# An antibody Fv against a molybdopterin converting factor subunit

An arginine on a short helix is the centerpiece of this site on the small subunit of molybdopterin converting factor from Nitrososphaerota. Both antibody chains reach it.

Target: MKCHIDLLEMALTVNFYSSYLRRAAGGETIRLEESPRTVRELLDLLAAKLGKSFEELVYDPRQKTLKRAIVLLVNGHSIKMLKGLDTPLHPDDNVSIDTVEVIEVVGGG

Starting design: VH: QVKLQQSGAEFVKAGASVKLSCKTSGYTFTGYEIHWVKQSPGQGLEWIGEILTYSGTTNYNQKFKGKATLTVDKSSSTAYMHLNSLTSEDSAVYYCTSWGRWTSSWGQGTTVTVSS VL: DIELTQSPLSLPVSLGDQASISCTSSQSVPSINGLQFLHWYLQKPGQSPKLLIYTASKRASGVPDRFSGSGSGTDFTLKISRVEAADLGIYFCSQEAPGSETFGGGTKLEIK

Predicted complex (target, then binder):
Amino acid sequence: MKCHIDLLEMALTVNFYSSYLRRAAGGETIRLEESPRTVRELLDLLAAKLGKSFEELVYDPRQKTLKRAIVLLVNGHSIKMLKGLDTPLHPDDNVSIDTVEVIEVVGGG
Amino acid sequence: QVKLQQSGAEFVKAGASVKLSCKTSGYTFTGYEIHWVKQSPGQGLEWIGEILTYSGTTNYNQKFKGKATLTVDKSSSTAYMHLNSLTSEDSAVYYCTSWGRWTSSWGQGTTVTVSS
Amino acid sequence: DIELTQSPLSLPVSLGDQASISCTSSQSVPSINGLQFLHWYLQKPGQSPKLLIYTASKRASGVPDRFSGSGSGTDFTLKISRVEAADLGIYFCSQEAPGSETFGGGTKLEIK
């Protein structure tokens, strides 16, 4: 029995919720043609595409570490509650990256 | 490279409305942020607001809430700013701007002249 | 609300001089992973503003190294080591925050 429904092209979408992150990414969202298998592979790919500005703010590709003020969600779930950077990814997943607001106690000038 | 082409000069009477346009080209797989900036006589810059072209989300400077309305037409890659109830204080050059990766592209500006 | 105060308002120079422009924020500029989202623009006569410095100290693409930015917290400085005719115009600082942006009042760099 042949399905008549046209398949929608699925692509991994990375959303950048913080305006700070959008400066590094160049926009609100990135749609990827590649199919990274893990969060680590995704971050390595983004570092290669976006370069030094992404590395400084988001992810060190040499040490394979996510920067401190960064939260990464896969389908609404923090990777800290999953397998961290080894969290598996699928082509229809939604990845969201945000900054955690840091409240500084400001001394005098 | 992202290019921002703004609509032509507007010469309008006080109390009228105007709709300015900002057509983008050179679009990539990321959505643009379009910001609008007013440059008053004496050359000060004021941020009016932004619109995220993928989601349509808007944020306004409180000073311009009720004055300016930002919209986007994704099919034509054009952002719009509607200014209502114009007064002489609205006479200025209006820029649209867009951020890329640590790049800031500005349109050529649209001059609005409001006569009493 | 954040206010950015620039000084001086007008800076007359001779070509080849050093120039220094100050931007002071009414509230401390947050540091996000070591980056402070304060930017500098130059508007040359008859042109739109162009980005010079982003995140306090990083030069935008194509900006010569005689331009440098520094500062943190509330006090930021733009320096030009040797002013050229192409550097004349109005300099603006700006601070961004989520869903907002503020510009300084501008500093006009002009010939004595």

All structures and outcomes here are computed, not measured. Numbering is sequential along each chain. Binder residues are called heavy or light, and all others belong to the target. Each trial mutates the template, the best design so far.

## Light CDR1 and the surrounding loops

What does light I32R do, where isoleucine packs against Tyr20 and Leu57? It ranks far lower, and no reliable pose emerges. A long, charged side chain probably suits this hydrophobic patch poorly.

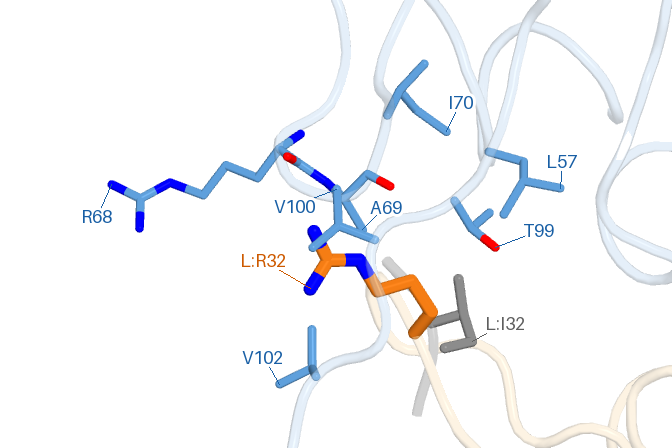
Light I32R overlaid on the template near Leu57, Arg68 and Ala69, with the old side chain gray, the new one orange and target residues blue. The close-ups each come from a single predicted structure, whose polar contacts are dashed; the text follows the consensus of the predictions, so the two can differ.

How does heavy R101N/W102F with light I32Y fare? Besides light Ile32, this replaces heavy Arg101, which packs on Ala24 and Leu50 and hydrogen-bonds to the Lys49 and Leu50 backbone, and heavy Trp102, which contacts Arg23, Ala24 and Ser53. Predicted binding diminishes sharply. The pose is uncertain, and no single mutation can be blamed.

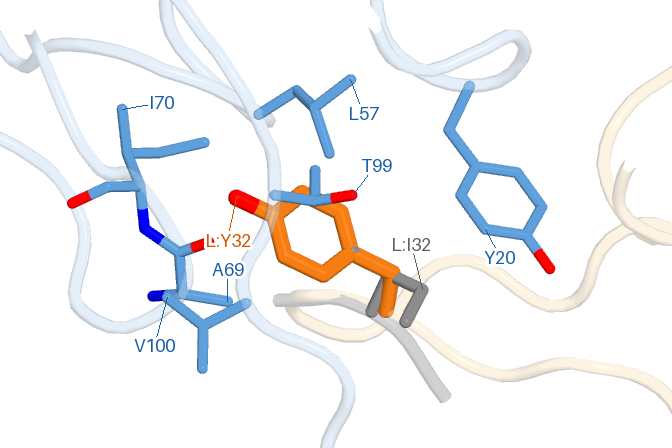
Light I32Y overlaid on the template near Tyr20 and Leu57.

What about heavy S55R/W99E with light I32N? Heavy Ser55 hydrogen-bonds to Glu28, heavy Trp99 packs on Arg23, and light Ile32 lies against Tyr20 and Leu57. A much weaker binder is expected, with no settled placement. The new charges look complementary, but may not repay the lost packing and hydrogen bonds.

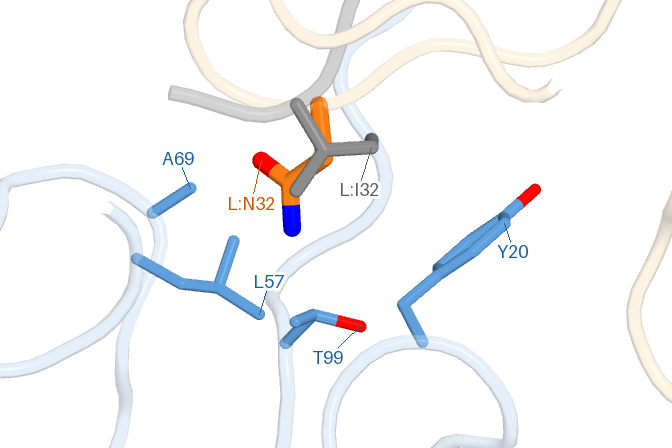
Light I32N overlaid on the template near Tyr20 and Leu57.

## Around Arg22 and Arg23

What happens with heavy L52F, where leucine rests against Arg22 and Glu28? The variant ranks far lower and docks without confidence. The ring may be the wrong shape for this space.

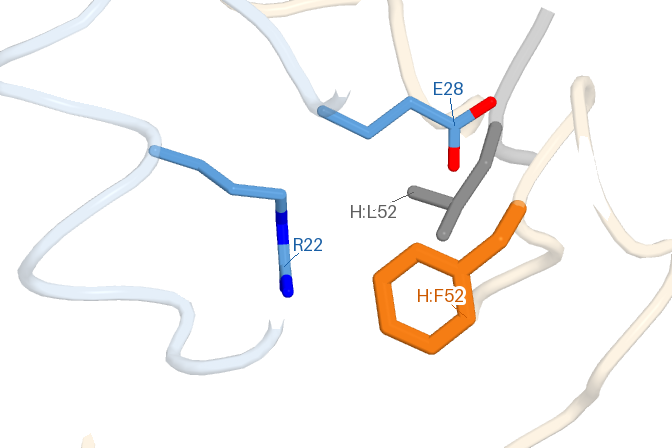
Heavy L52F beside Arg22 and Glu28.

And heavy L52V, at the same contact? This is predicted to diminish binding greatly, again without a dependable pose. Since larger and smaller side chains both lose, leucine's particular reach and shape probably matter.

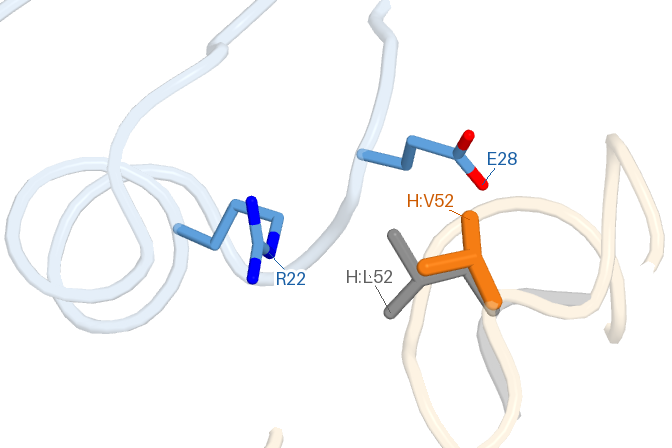
Heavy L52V overlaid on the template beside Arg22 and Glu28.

What comes of heavy G100A, at a CDR3 glycine that only grazes Arg23 and Gly26? It ranks far below the template, and its placement is unresolved. Such faint contacts explain little, but the loop may need glycine's small size or backbone freedom.

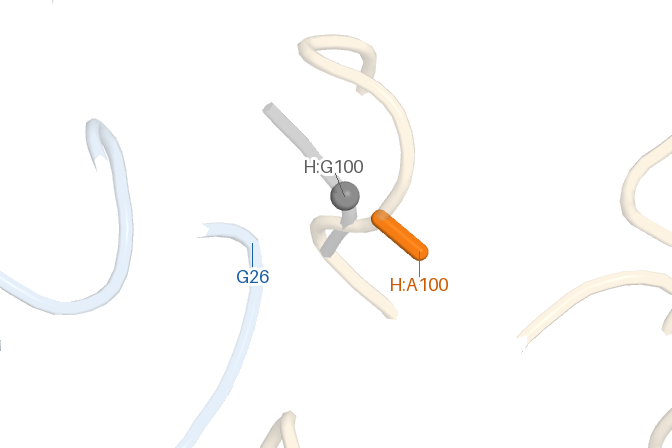
Heavy G100A overlaid on the template near Gly26.

How does light F37W/A97L/P98T compare? Light Phe37 packs against Tyr20, Arg23 and Leu57, light Ala97 brushes Ser19 and Tyr20, and light Pro98 rests on Tyr20. The result is expected to be a far weaker binder. No trustworthy pose is available, though crowding around Tyr20 is plausible.

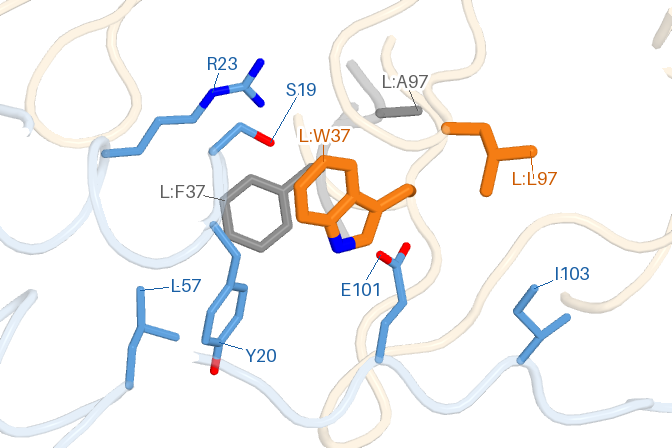
Light F37W/A97L near Ser19, Tyr20, Arg23 and Leu57.

## The Gly26–Thr29 stretch and the light-chain flank

What does heavy Y54L do? The tyrosine packs on Glu28 and Thr29, and its backbone hydrogen-bonds to Glu28. The mutation is predicted to boost binding and enters the template. Leucine keeps both Glu28 contacts but loses the Thr29 packing here. The ring appears dispensable, although the contacts do not explain the gain.

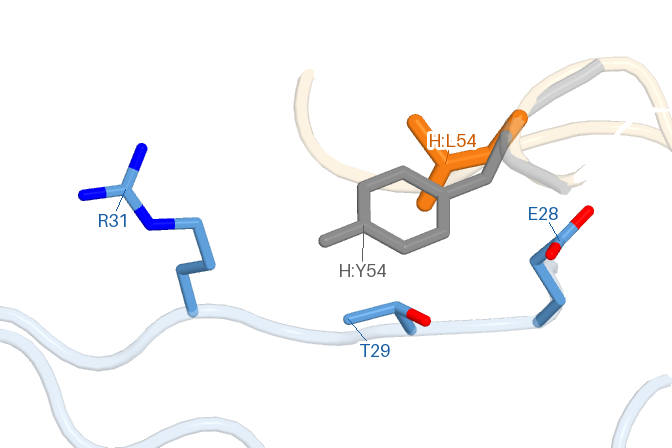
Heavy Y54L beside Glu28, Thr29 and Arg31.

Where does light S31N/L35R/F37W land? Light Ser31 has no lasting contact, light Leu35 packs on Leu57, and light Phe37 now meets Tyr20 and Arg23. It ranks far lower, with no convincing pose. Added charge and bulk may disturb the hydrophobic patch. Both variants carrying light F37W lose, but neither isolates it.

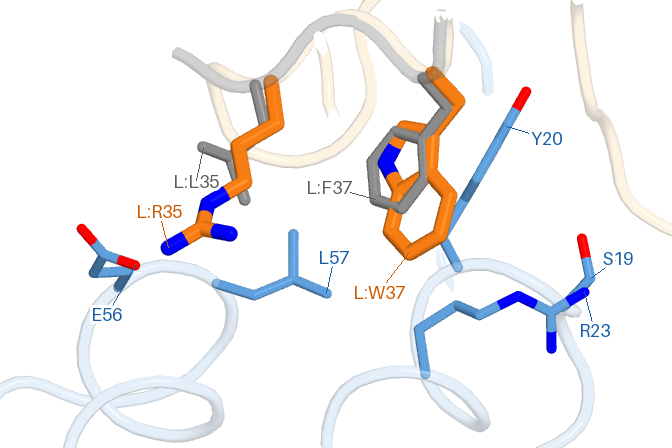
Light L35R/F37W overlaid on the template near Tyr20, Arg23, Glu56 and Leu57.

What of heavy G100L, at the glycine skimming Arg23 and Gly26? Predicted binding falls steeply, and docking is uncertain. As with alanine, the loop seems not to accommodate a side chain here.

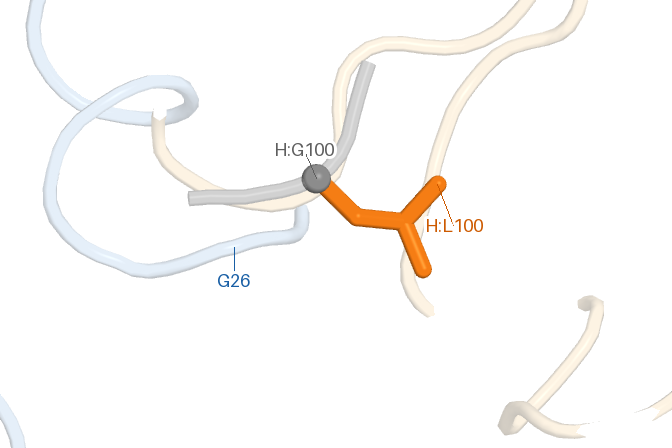
Heavy G100L overlaid on the template near Gly26.

How does heavy F29S/Y32H with light A56V perform? Heavy Phe29 grazes Arg31, heavy Tyr32 grazes Gly26 and Glu28, and light Ala56 makes no persistent contact. This variant is expected to be a stronger binder and becomes the template. The heavy His32 backbone hydrogen-bonds to Glu28, heavy Ser29 and light Val56 have no steady target partner, and light Ile32 loses its Leu57 packing. Smaller side chains may let heavy CDR1 settle against Glu28, but the credit belongs to the set.

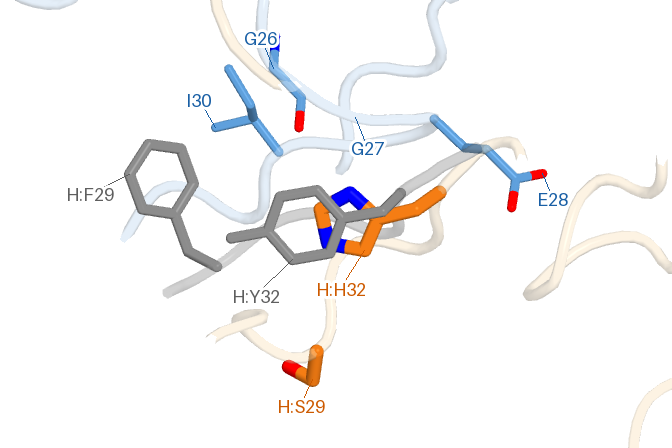
Heavy F29S/Y32H near Gly26, Gly27, Glu28 and Ile30.

## Heavy CDR3 and neighboring loops

What does heavy R101N do alone, now that the arginine packs on Ala24, Ala25 and Leu50? It ranks far lower. Asparagine hydrogen-bonds to the Ala24 and Leu50 backbone, and light Ile32 regains Leu57, but the packing at heavy 101 disappears. Arginine's long aliphatic stem is probably worth more than those bonds.

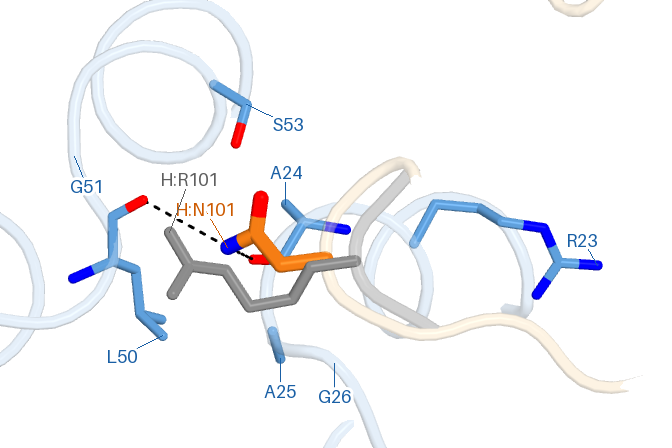
Heavy R101N near Ala24, Ala25 and Leu50.

What follows from heavy H32W/T53Q/W99K? The backbones of heavy His32 and Thr53 hydrogen-bond to Glu28, while heavy Trp99 packs on Arg23. The combination is predicted to diminish binding. Both Glu28 bonds go, although heavy Thr30 gains one to the Gly26 backbone. Heavy Lys99 still packs on Arg23, but brings like charges together. Either the lost bonds or repulsion could contribute.

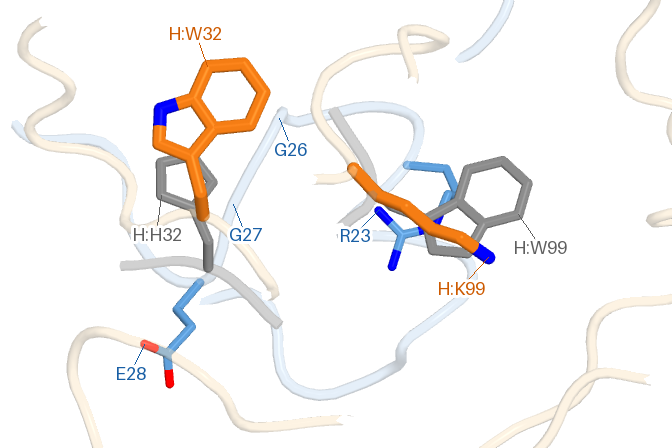
Heavy H32W/W99K near Arg23, Gly26, Gly27 and Glu28.

How does heavy S55N with light F37A/A97S turn out? Heavy Ser55 bonds to Glu28 through backbone and side chain, light Phe37 currently packs on Tyr20 and Leu57, and light Ala97 brushes Ser19 and Tyr20. A weaker binder is expected. Heavy Asn55 and light Ser97 make no steady contact, and light Ala37 keeps only Tyr20. Light CDR1 gains contacts elsewhere, but heavy Leu52, heavy Trp102 and light Pro98 each lose one, suggesting a shifted, less favorable fit.

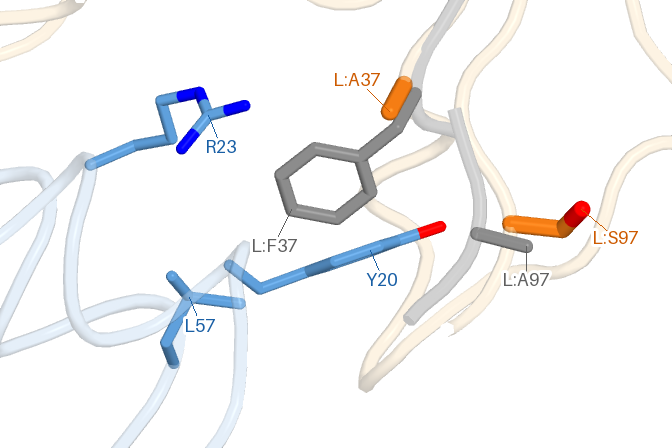
Light F37A/A97S near Tyr20, Arg23 and Leu57.

What is the effect of heavy H32W/L52F/S55N? All three original residues contact Glu28, and heavy Leu52 also meets Arg22. The variant ranks far lower. Heavy Trp32 keeps the backbone bond this time and heavy Phe52 retains both packing partners, but heavy Asn55 lets go of Glu28 and heavy Thr30 loses its backbone bond with Thr29. A thinner hydrogen-bond network may add to the cost seen with heavy L52F alone.

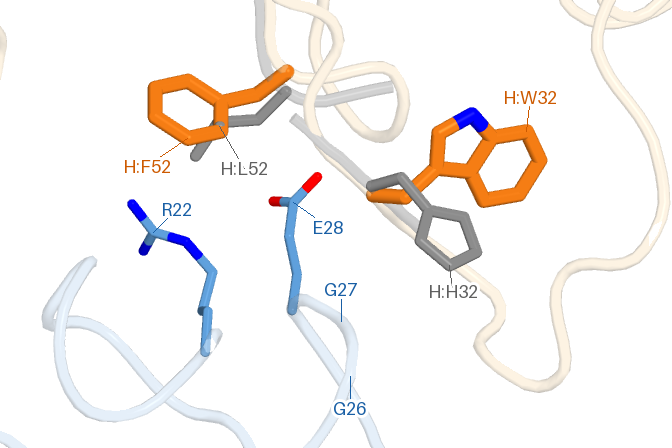
Heavy H32W/L52F near Arg22, Gly26, Gly27 and Glu28.

## The whole interface

The best design carries heavy F29S/Y32H/Y54L and light A56V. It ranks far higher than the start, and its predicted interface is moderately confident.

Final design: VH: QVKLQQSGAEFVKAGASVKLSCKTSGYTSTGHEIHWVKQSPGQGLEWIGEILTLSGTTNYNQKFKGKATLTVDKSSSTAYMHLNSLTSEDSAVYYCTSWGRWTSSWGQGTTVTVSS VL: DIELTQSPLSLPVSLGDQASISCTSSQSVPSINGLQFLHWYLQKPGQSPKLLIYTVSKRASGVPDRFSGSGSGTDFTLKISRVEAADLGIYFCSQEAPGSETFGGGTKLEIK

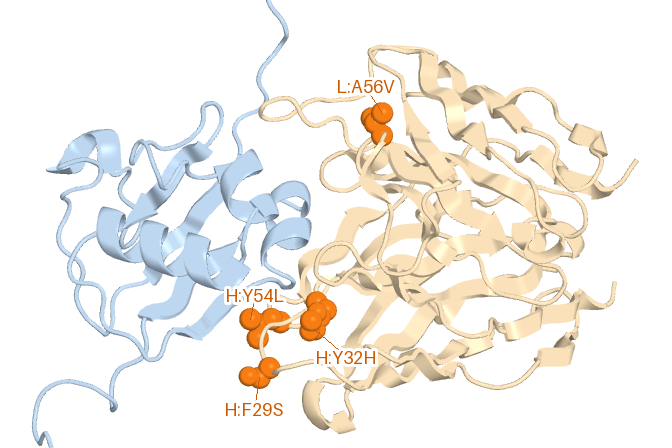
The final complex, with the target pale blue, the binder pale orange and mutated side chains as orange spheres.

## What this target wants

Around Arg23, the predictions favor keeping acids and aromatics. Heavy Glu33 and light Glu96 form salt bridges with it, the former also with Arg22, while heavy Trp99 and Trp102 pack against it. Nearby, they favor glycine at heavy 100, arginine's long stem at heavy 101 and leucine at heavy 52.

Glu28 gathers backbone hydrogen bonds from heavy 30–32 and 53–55, plus one from the heavy Ser55 side chain. Leucine is preferred to tyrosine at heavy 54, and packs on Thr29 in the final model.

Tyr20 and Leu57 appear to suit the hydrophobic set of light Ile32, Leu35, Phe37 and Pro98, with light Lys58 pairing with Glu56 at the edge.

The predictions argue against a charge at light 32, resizing heavy 52, shortening heavy 101 or adding a side chain at heavy 100. More tentatively, since the evidence comes from combined mutations, they discourage replacing heavy Ser55, heavy Trp99 or light Phe37.